# Designing a minibinder against an aminotransferase

The target is a probable branched-chain-amino-acid aminotransferase from Hyphomonadaceae.

Target sequence: MPVIQLNQSVSSANSVRAFDLTDRGLLLGDGVFDTSLVVDGHVVLRDRHIGRLLEACEIFGLDVSDASIEALMDSAVPAGETGALRVTVTRGPGARGLVGTTATTPTVLTSFTPQALNYPPPPVRLGVSAIHRNPTAPSALYKTLSYGDAIMGHRRALEAGFDDALFVTPDGRVSCSSVANIWARFGSALVTPPRGDGVVAGVMRNWILEHAAQAGYQVSERSLRLEDLRDADGVFLTNSLRLLVPVRAIDDLDFAPELPAKLVGLVGDLLTQAARTREA

Starting binder sequence: MSSKMSKEEKRKKFKKMKKNFEEVLKEIGDEELIEKMRELFEKALEEVVEKNLDPVVAFFKFMYELLSEEEREELYQKHPDALRRVFADA

Here is the predicted structure of the unmutated complex.
């Protein structure tokens, strides 16, 4: 299995590898990826990120082993560093035809980018995109290399003076941003759109669904419409790198730019636990 | 361009977080907590430098030493903007 490692904290001469230009990941977007936060040399929620990547590989028929992905993720993390780790698995070079052959050799790319932890980040303004999220598309449910719609939505939002796009389904259900899951708070209730509304199962999203009750919240997956957000006490985004991002506006609808305070504390506990695993 | 913080940059960021937190505590009016924070800060700063810790992680560890779980929950509940202010532009 060809493995290409990119470590942007070291000389580019050490990271030079031949990539096969006939790779279907390049030519057809035939691949999946996972992005995780690294703090002080440790992958935050490591086993969840490994599990999510392996699930996507299974769904898309990318033949990689659990042990090889675990080893590659561990080897790609520089000791003591903080930043973003991306693991990409492509179909690799294959026979002609849209489907290719079943006997492909996947290409695995790892990339570590040093970056200071910025948490909590500044509040963002979202613009509702004219590009809709298709809840039946595999690229809406898994992190695939087919990111053109998200990129275009994000770019158009920036051109219109927003920080990111908010996507909805064709029938008007709130879905996600270009890079994050969305949440609405109603009192002690935290609500996020279900996967049936065309969202990726975010690692942080699922962690909140499982753990926010520890902080006294009632968490649920429930479809939302834009008009439901008028009654929200707050709106925030989640992804693995920025963790919790306050939303201060969606189009002309304003929100108090506050995160659920006890959830912020719970995420802080998560970050300190990742640092402590180094002692074992 | 990738950014990697040096130990000196981490030290400065942690000192800024302490200053921001002190401003929050002054608005709350808890002089005993401000004094306790100042007493513990130099040891916490030494750990950031010696162990090369991420400043945000170091600040959470510092808060755990400064405040009990119940006191942290009270802070988050009564002052929900406090942590965002601590980390802002630090």
């Amino acid at each position: 299995m060809p493995v290409i490692q990119l470590n942007q904290s070291v000389s580019s001469a050490n990271s030079v590898r031949a990539f096969d230009l006939t790779d279907r990941g390049l030519l057809l977007g035939d691949g999946v990826f996972d992005t995780s936060l690294v703090v002080d040399g440790h992958v935050v929620l490591r086993d969840r990120h490994i599990g999510r990547l392996l699930e996507a590989c299974e769904i898309f028929g990318l033949d990689v082993s659990d042990a090889s992905i675990e080893a590659l993720m561990d080897s790609a993390v520089p000791a003591g560093e903080t930043g973003a780790l991306r693991v990409t698995v492509t179909r690799g070079p294959g026979a002609r035809g849209l489907v290719g052959t079943t006997a492909t050799t996947p290409t695995v790319l790892t990339s570590f980018t040093p970056q200071a932890l910025n948490y909590p980040p500044p509040p963002v303004r979202l613009g509702v995109s004219a590009i809709h999220r298709n809840p039946t598309a595999p690229s809406a449910l898994y992190k695939t290399l087919s990111y053109g719609d998200a990129i275009m939505g994000h770019r158009r939002a920036l051109e219109a003076g927003f920080d990111d796009a908010l996507f909805v389904t064709p029938d008007g259900r709130v879905s996600c941003s270009s890079v994050a899951n969305i949440w609405a708070r109603f009192g002690s209730a935290l609500v996020t759109p279900p996967r049936g509304d065309g969202v990726v199962a975010g690692v942080m999203r699922n962690w909140i669904l499982e753990h926010a009750a520890q902080a006294g919240y009632q968490v649920s997956e429930r479809s939302l419409r834009l008009e439901d957000l008028r009654d929200a006490d707050g709106v925030f985004l989640t992804n693995s790198l920025r963790l919790l991002v306050p939303v201060r506006a969606i189009d002309d609808l304003d929100f108090a730019p506050e995160l659920p305070a006890k959830l912020v504390g719970l995420v802080g506990d998560l970050l300190t636990q990742a640092a402590r695993t180094r002692e074992a | 361009m990738s950014s990697k913080m040096s130990k000196e940059e981490k030290r400065k960021k942690f000192k800024k977080m302490k200053k921001n937190f002190e401003e929050v505590l002054k608005e709350i009016g808890d002089e005993e907590l401000i004094e306790k924070m100042r007493e513990l800060f130099e040891k916490a700063l030494e750990e950031v430098v010696e162990k090369n810790l991420d400043p945000v992680v170091a600040f959470f560890k510092f808060m755990y030493e400064l405040l009990s779980e119940e006191e942290r929950e009270e802070l988050y509940q009564k002052h929900p903007d406090a942590l965002r202010r601590v980390f802002a532009d630090a």

Every structure and binding outcome here is a computed prediction, not a measurement.

## 1. A88H

Binder Ala88, in helix 5, has no steady contact with the target. With A88H, the binder is predicted to bind about as well as the starting design, which remains the current lead. His88 finds no steady partner either, which probably explains the result.

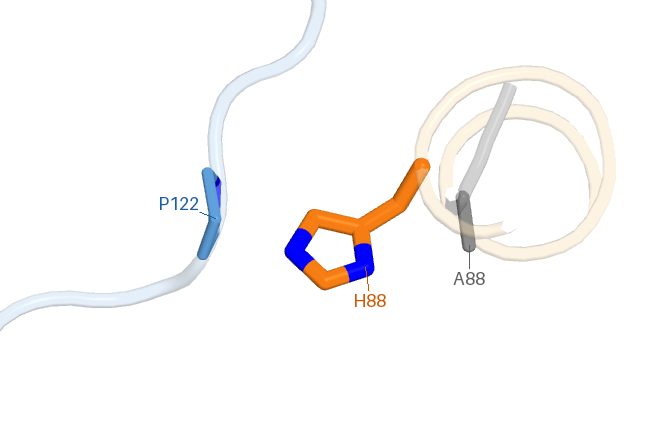
A88H near target Pro122, with the old side chain gray, the new one orange and target residues blue. These views use one predicted model apiece and draw its polar contacts as dashes; some don't hold up in repeat predictions, and the text doesn't count them.

## 2. M5L/K13F/V56L/Y76Q

Binder Met5 rests on target Ala116, Lys13 hydrogen-bonds to the Leu117 backbone, Val56 packs against Leu117, and Tyr76 covers Ala261 and Gly265. Against the current lead, these mutations are predicted to make a poorer binder. The variant cannot be placed reliably on the target. Disturbing several contacts at once may be too much, but no single mutation can be blamed.

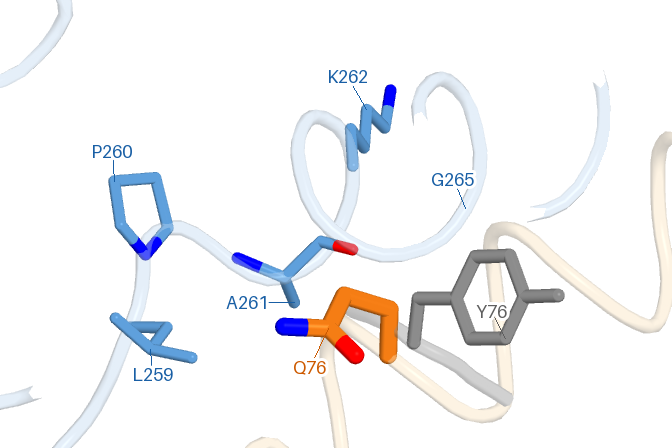
Y76Q laid onto the earlier pose, near target Ala261, Lys262 and Gly265.

## 3. S3R/V57L

Binder Ser3, in the N-terminal loop, grazes target Pro114, Gln115 and Ala116, while Val57 in helix 3 packs against Thr272. The predicted consequence of S3R/V57L is weakened binding. No dependable pose emerges. Both side chains grow, so crowding is a possibility at either site.

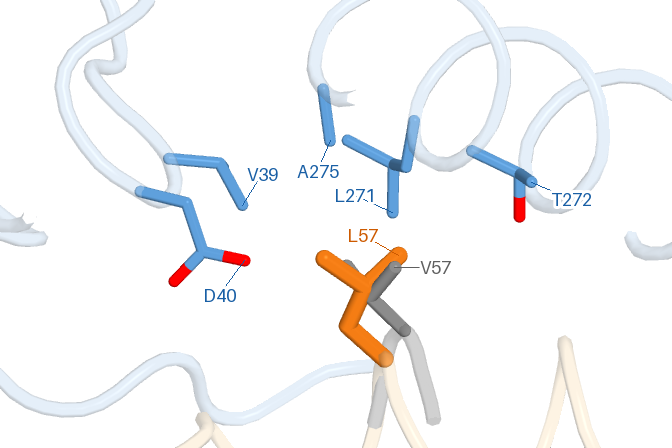
V57L among target Val39, Leu271 and Thr272.

## 4. K61F/Y64N

In binder helix 3, Lys61 leans on target Thr272, and Tyr64 packs against Asp269 and Thr272 while hydrogen-bonding to Asp269. So, variant versus current lead: the two are predicted to bind about the same, and the lead stays. Phe61 spreads across Thr272, Ala275 and Arg276, whereas Asn64 only brushes the target. A gain at one position may offset a loss at the other.

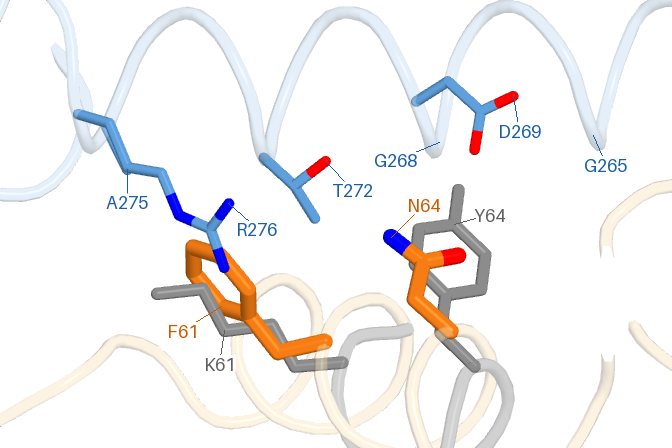
K61F/Y64N beside target Asp269, Thr272, Ala275 and Arg276.

## 5. Q77E/L83V

Binder Gln77 in helix 4 lightly touches target Ala261, and Leu83 in helix 5 packs against Val264. With Q77E/L83V, the binder is predicted to bind more tightly, and it becomes the current lead. Glu77 forms a salt bridge with Lys262, Val83 keeps the Val264 contact, and binder Val57 now also reaches Val39 and Leu271. Both the charge pairing and the resettled packing could contribute.

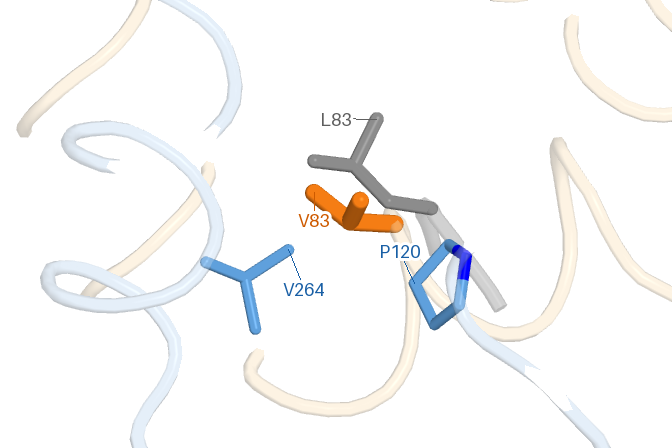
L83V beside target Pro120 and Val264.

## 6. V57R/F60G

In binder helix 3, Val57 sits against target Val39, Leu271 and Thr272, and Phe60 against Tyr119 and Gly268. Relative to the current lead, V57R/F60G is predicted to give a far poorer binder. Its placement is uncertain. Putting a long, charged side chain into a largely nonpolar site while deleting a neighboring ring plausibly ruins the packing.

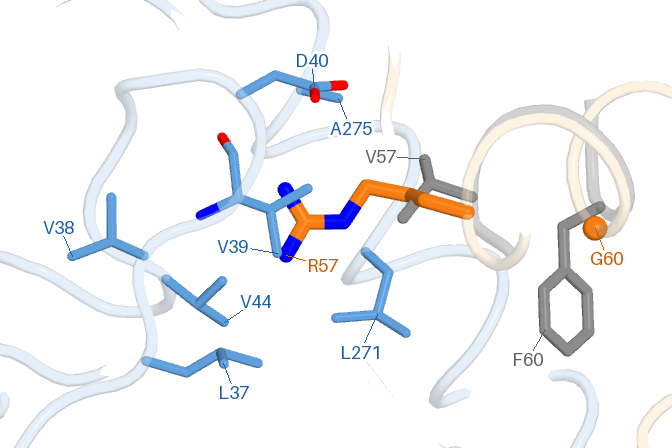
V57R/F60G laid onto the earlier pose, near target Val39, Asp40 and Leu271.

## 7. S3G/E73D/R84Y/A88H

Binder Ser3 skims target Pro114 through Ala116, Glu73 grazes Lys262, Arg84 forms a salt bridge with Glu258, and Ala88 has no steady partner. The predicted consequence of these mutations is strengthened binding, and all four are carried forward.

Gly3 makes a backbone-to-backbone hydrogen bond with Ala116, while Asp73 has no steady contact. Tyr84 gives up the salt bridge and lies on Pro120, and His88 lies on Pro122. Aromatic rings pack well against proline, which may help here. Since A88H alone made no real difference, any benefit from it appears to depend on the other mutations.

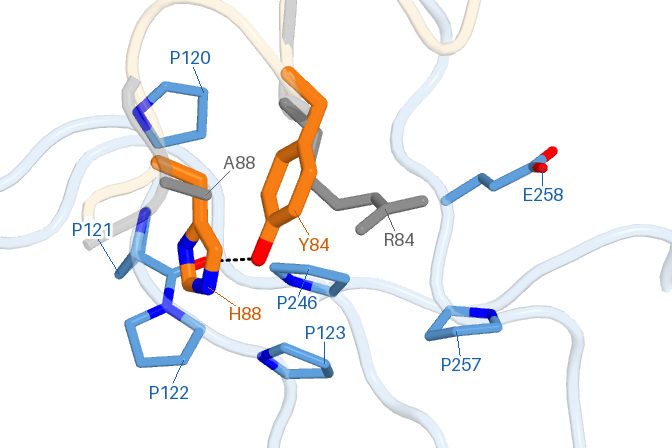
R84Y/A88H beside target Pro120, Pro121, Pro122 and Glu258.

## 8. I28V

Binder Ile28, in helix 1, makes no lasting target contact. Set side by side, the I28V variant and the current lead are predicted to bind about equally, so Ile28 stays. Val28 is also away from the interface. Binder Lys13 loses its hydrogen bond to the target's Leu117 backbone, apparently at little cost.

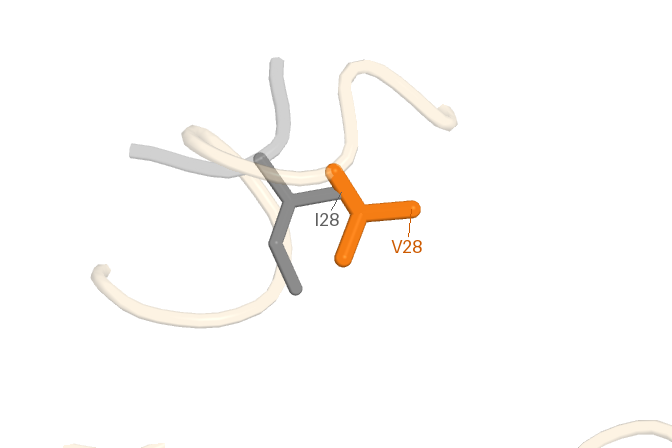
I28V, with no target residue close enough to draw.

## 9. E69K

Binder Glu69, in helix 4, has no steady partner on the target. With E69K, the binder is predicted to bind much like the current lead, and the mutation is not kept. Lys69 makes no steady contact either, so the reversed charge seems to have nothing to act on in this pose.

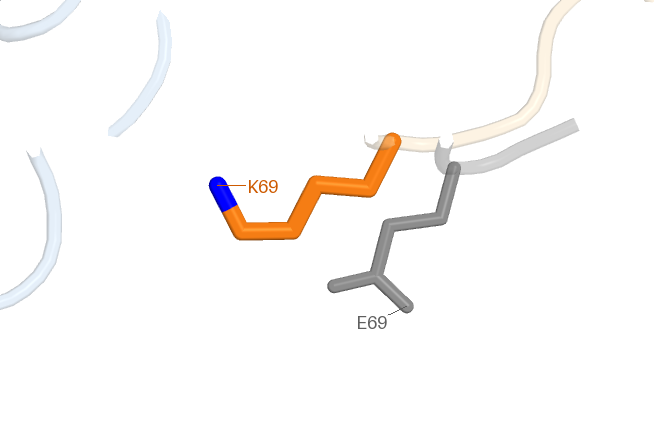
E69K, with no target residue within drawing range.

## 10. N52K/E77P

Binder Asn52, in a loop, brushes target Asp40 and Gly80, while Glu77 pairs with Lys262. Against the current lead, N52K/E77P is predicted to leave a much poorer binder. No trustworthy pose is found. Proline cannot keep the salt bridge and may distort helix 4, although Lys52 could share the blame.

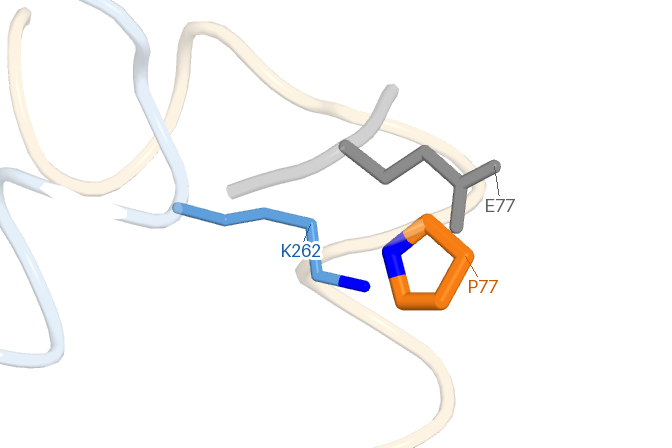
E77P next to target Lys262.

## 11. D54E/V57I/F60Q/Y76W

Binder Asp54 touches target Leu117 and makes a backbone hydrogen bond to Asp40. Val57 contacts Val39, Leu271 and Thr272, Phe60 contacts Tyr119 and Gly268, and Tyr76 contacts Lys262 and Gly265. The predicted consequence of mutating all four is greatly weakened binding. Without a reliable pose, we can only suspect the added bulk or the polar Gln60.

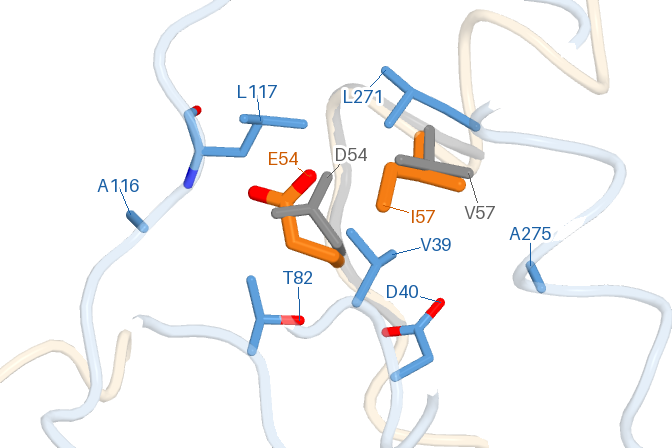
D54E/V57I laid onto the earlier pose, near target Val39, Asp40, Leu117 and Leu271.

## 12. K13P/L53I/Y64E/Y76F

Binder Lys13 hydrogen-bonds to the target's Leu117 backbone, and Leu53 packs against Asp40. Tyr64 hydrogen-bonds to Gly265 and Asp269 and rests on Thr272, while Tyr76 lies on Lys262 and Gly265. So, variant versus current lead: the variant is predicted to bind far more weakly.

Pro13 has no steady contact, Ile53 only grazes the target, and Phe76 shifts to Ala261. Glu64 pairs with Arg276 but sits near the like-charged Asp269. Binder Gly3 and Met5 both lose Ala116, perhaps because proline disturbs helix 1, though the mutations cannot be separated.

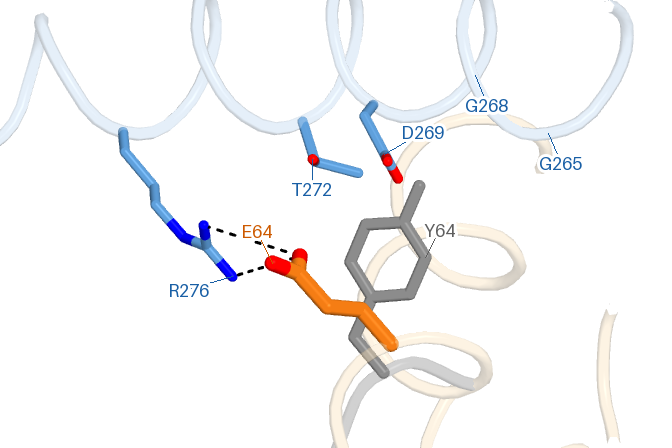
Y64E near target Asp269, Thr272 and Arg276.

## 13. V57I

Binder Val57 nestles against target Val39, Leu271 and Thr272. With V57I alone, the binder is predicted to bind far more loosely than the current lead. Ile57 keeps Val39 and Leu271 but trades Thr272 for Leu117, and binder Tyr76 loses Lys262. One extra carbon seems enough to shift the fit. A tight size limit would also agree with the earlier designs carrying Leu, Arg or Ile here.

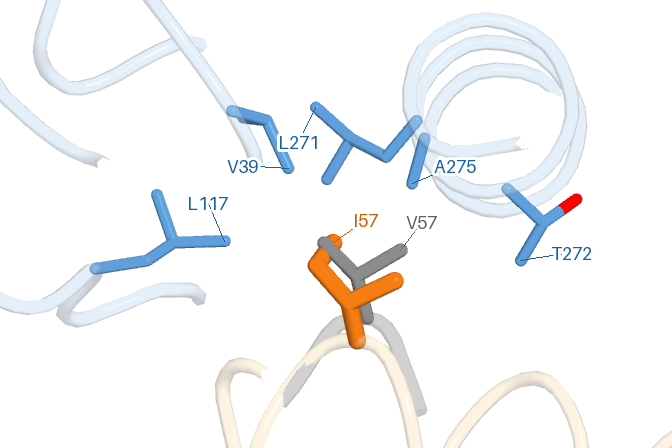
V57I among target Val39, Leu117, Leu271 and Thr272.

## 14. F60M/H88V

Binder Phe60 packs against target Tyr119 and Gly268, and His88 against Pro122. Against the current lead, F60M/H88V is predicted to make a far poorer binder. The model cannot settle on a pose. Flexible methionine may fit poorly, or valine may fail to replace the ring on Pro122.

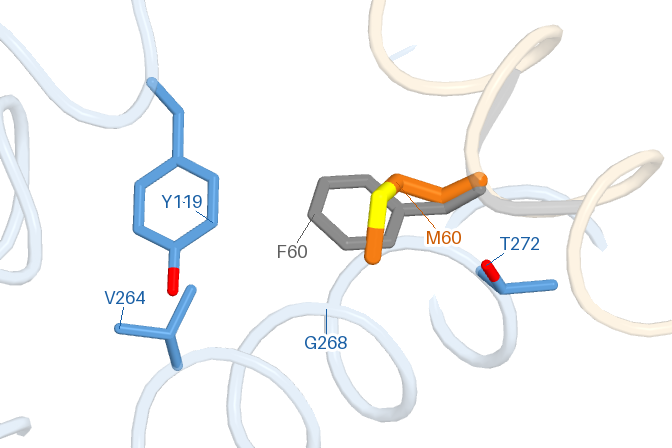
F60M near target Tyr119, Val264 and Gly268.

## 15. F60L/Y64D

Binder Phe60 rests on target Tyr119 and Gly268, while Tyr64 hydrogen-bonds to Gly265 and Asp269 and touches Thr272. The predicted consequence of F60L/Y64D is strengthened binding, making this the current lead.

Leu60 packs against Leu271, and binder Arg72 reaches Gly265. Asp64 and binder Glu69 now both lie near the target's Asp269, which should be unfavorable, so the contacts do not fully explain the gain. Perhaps the two smaller side chains together let the helices seat better.

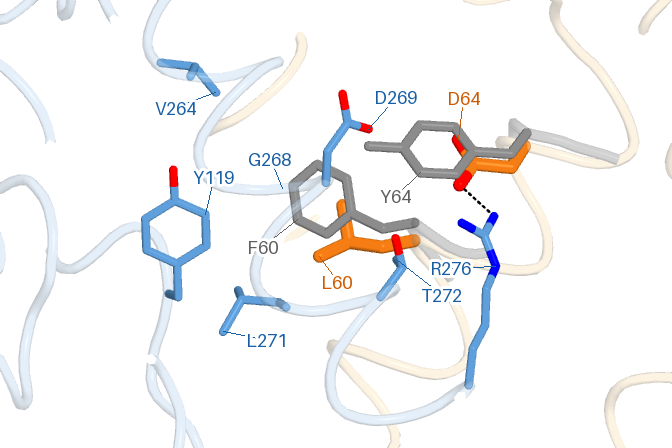
F60L/Y64D near target Tyr119, Asp269, Leu271 and Thr272.

## 16. D73G

In the current lead, binder Asp73 in helix 4 packs against target Lys262. Comparing the two, the D73G variant is predicted to bind far more weakly. Gly73 has no steady contact, and binder Val57 and Leu60 both lose Leu271. Glycine may loosen the helix as well as removing a contact, which could explain these distant losses.

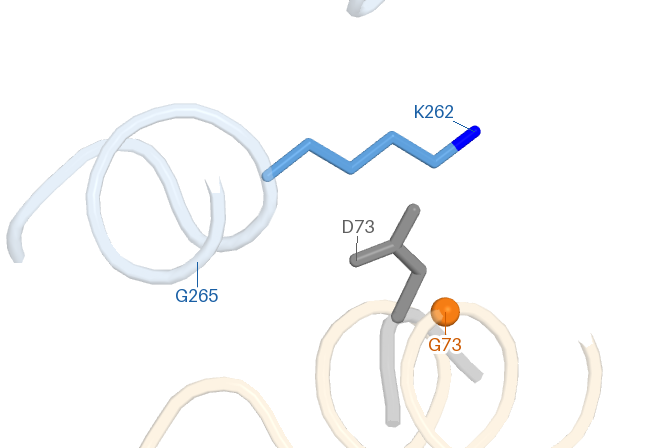
D73G near target Lys262 and Gly265.

## 17. E69K

Binder Glu69 now sits close to the like-charged target Asp269. With E69K, the binder is predicted to bind more tightly, and the mutation is kept. Lys69 forms a salt bridge with Asp269, presumably turning repulsion into attraction. The same mutation made no real difference in design 9, before F60L/Y64D brought this position near the target: a mutation's value depends on its background.

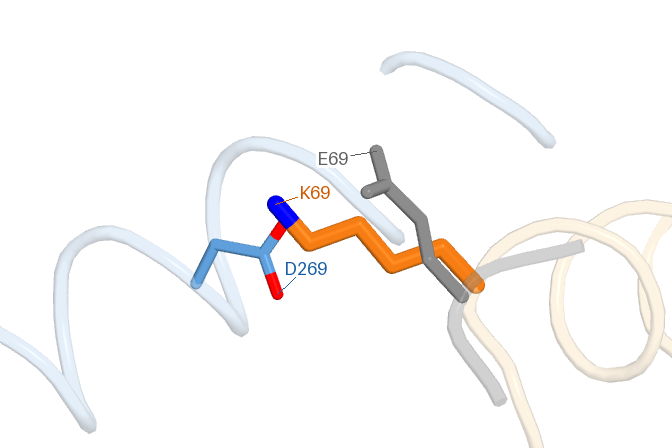
E69K beside target Asp269.

## What this target wants from a binder

Design 17 is the best overall, predicted to bind far better than the start and with a confidently modelled interface. It carries S3G/F60L/Y64D/E69K/E73D/Q77E/L83V/R84Y/A88H.

Final binder sequence: MSGKMSKEEKRKKFKKMKKNFEEVLKEIGDEELIEKMRELFEKALEEVVEKNLDPVVAFLKFMDELLSKEERDELYEKHPDAVYRVFHDA

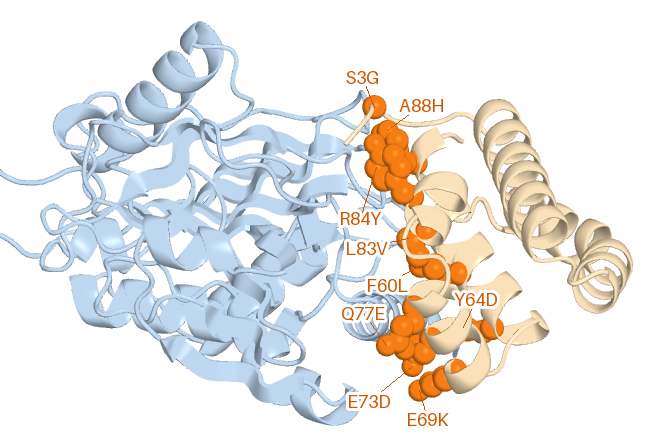
The final complex, with the target pale blue, the binder pale orange and side chains that differ from the start as orange spheres.

The predictions favor compact, branched nonpolar side chains on binder helix 3: Val57 against target Val39, Leu271 and Thr272, with Leu60 also on Leu271. On helix 4, they favor positive charge facing target Asp269, supplied by Lys69 and Arg72, and retain Asp73 against Lys262 and Tyr76 on Ala261 and Val264. Binder Glu77 ends up on target Ala261, without its earlier salt bridge.

The target's Pro120 and Pro122 appear to suit rings, here binder Tyr84, Phe87 and His88, with Val83 alongside. Binder Gly3 and Asp54 hydrogen-bond to the target backbone at Ala116 and Leu117. Apart from Val57, Lys69 and Asp73, these choices rest on grouped mutations or modelled contacts alone.

The predictions argue against anything larger than valine at binder position 57, glycine at 73, and an acidic residue at 69 once it faces target Asp269. With less certainty, they also disfavor proline in the binder's helices and Gly, Gln or Met at position 60.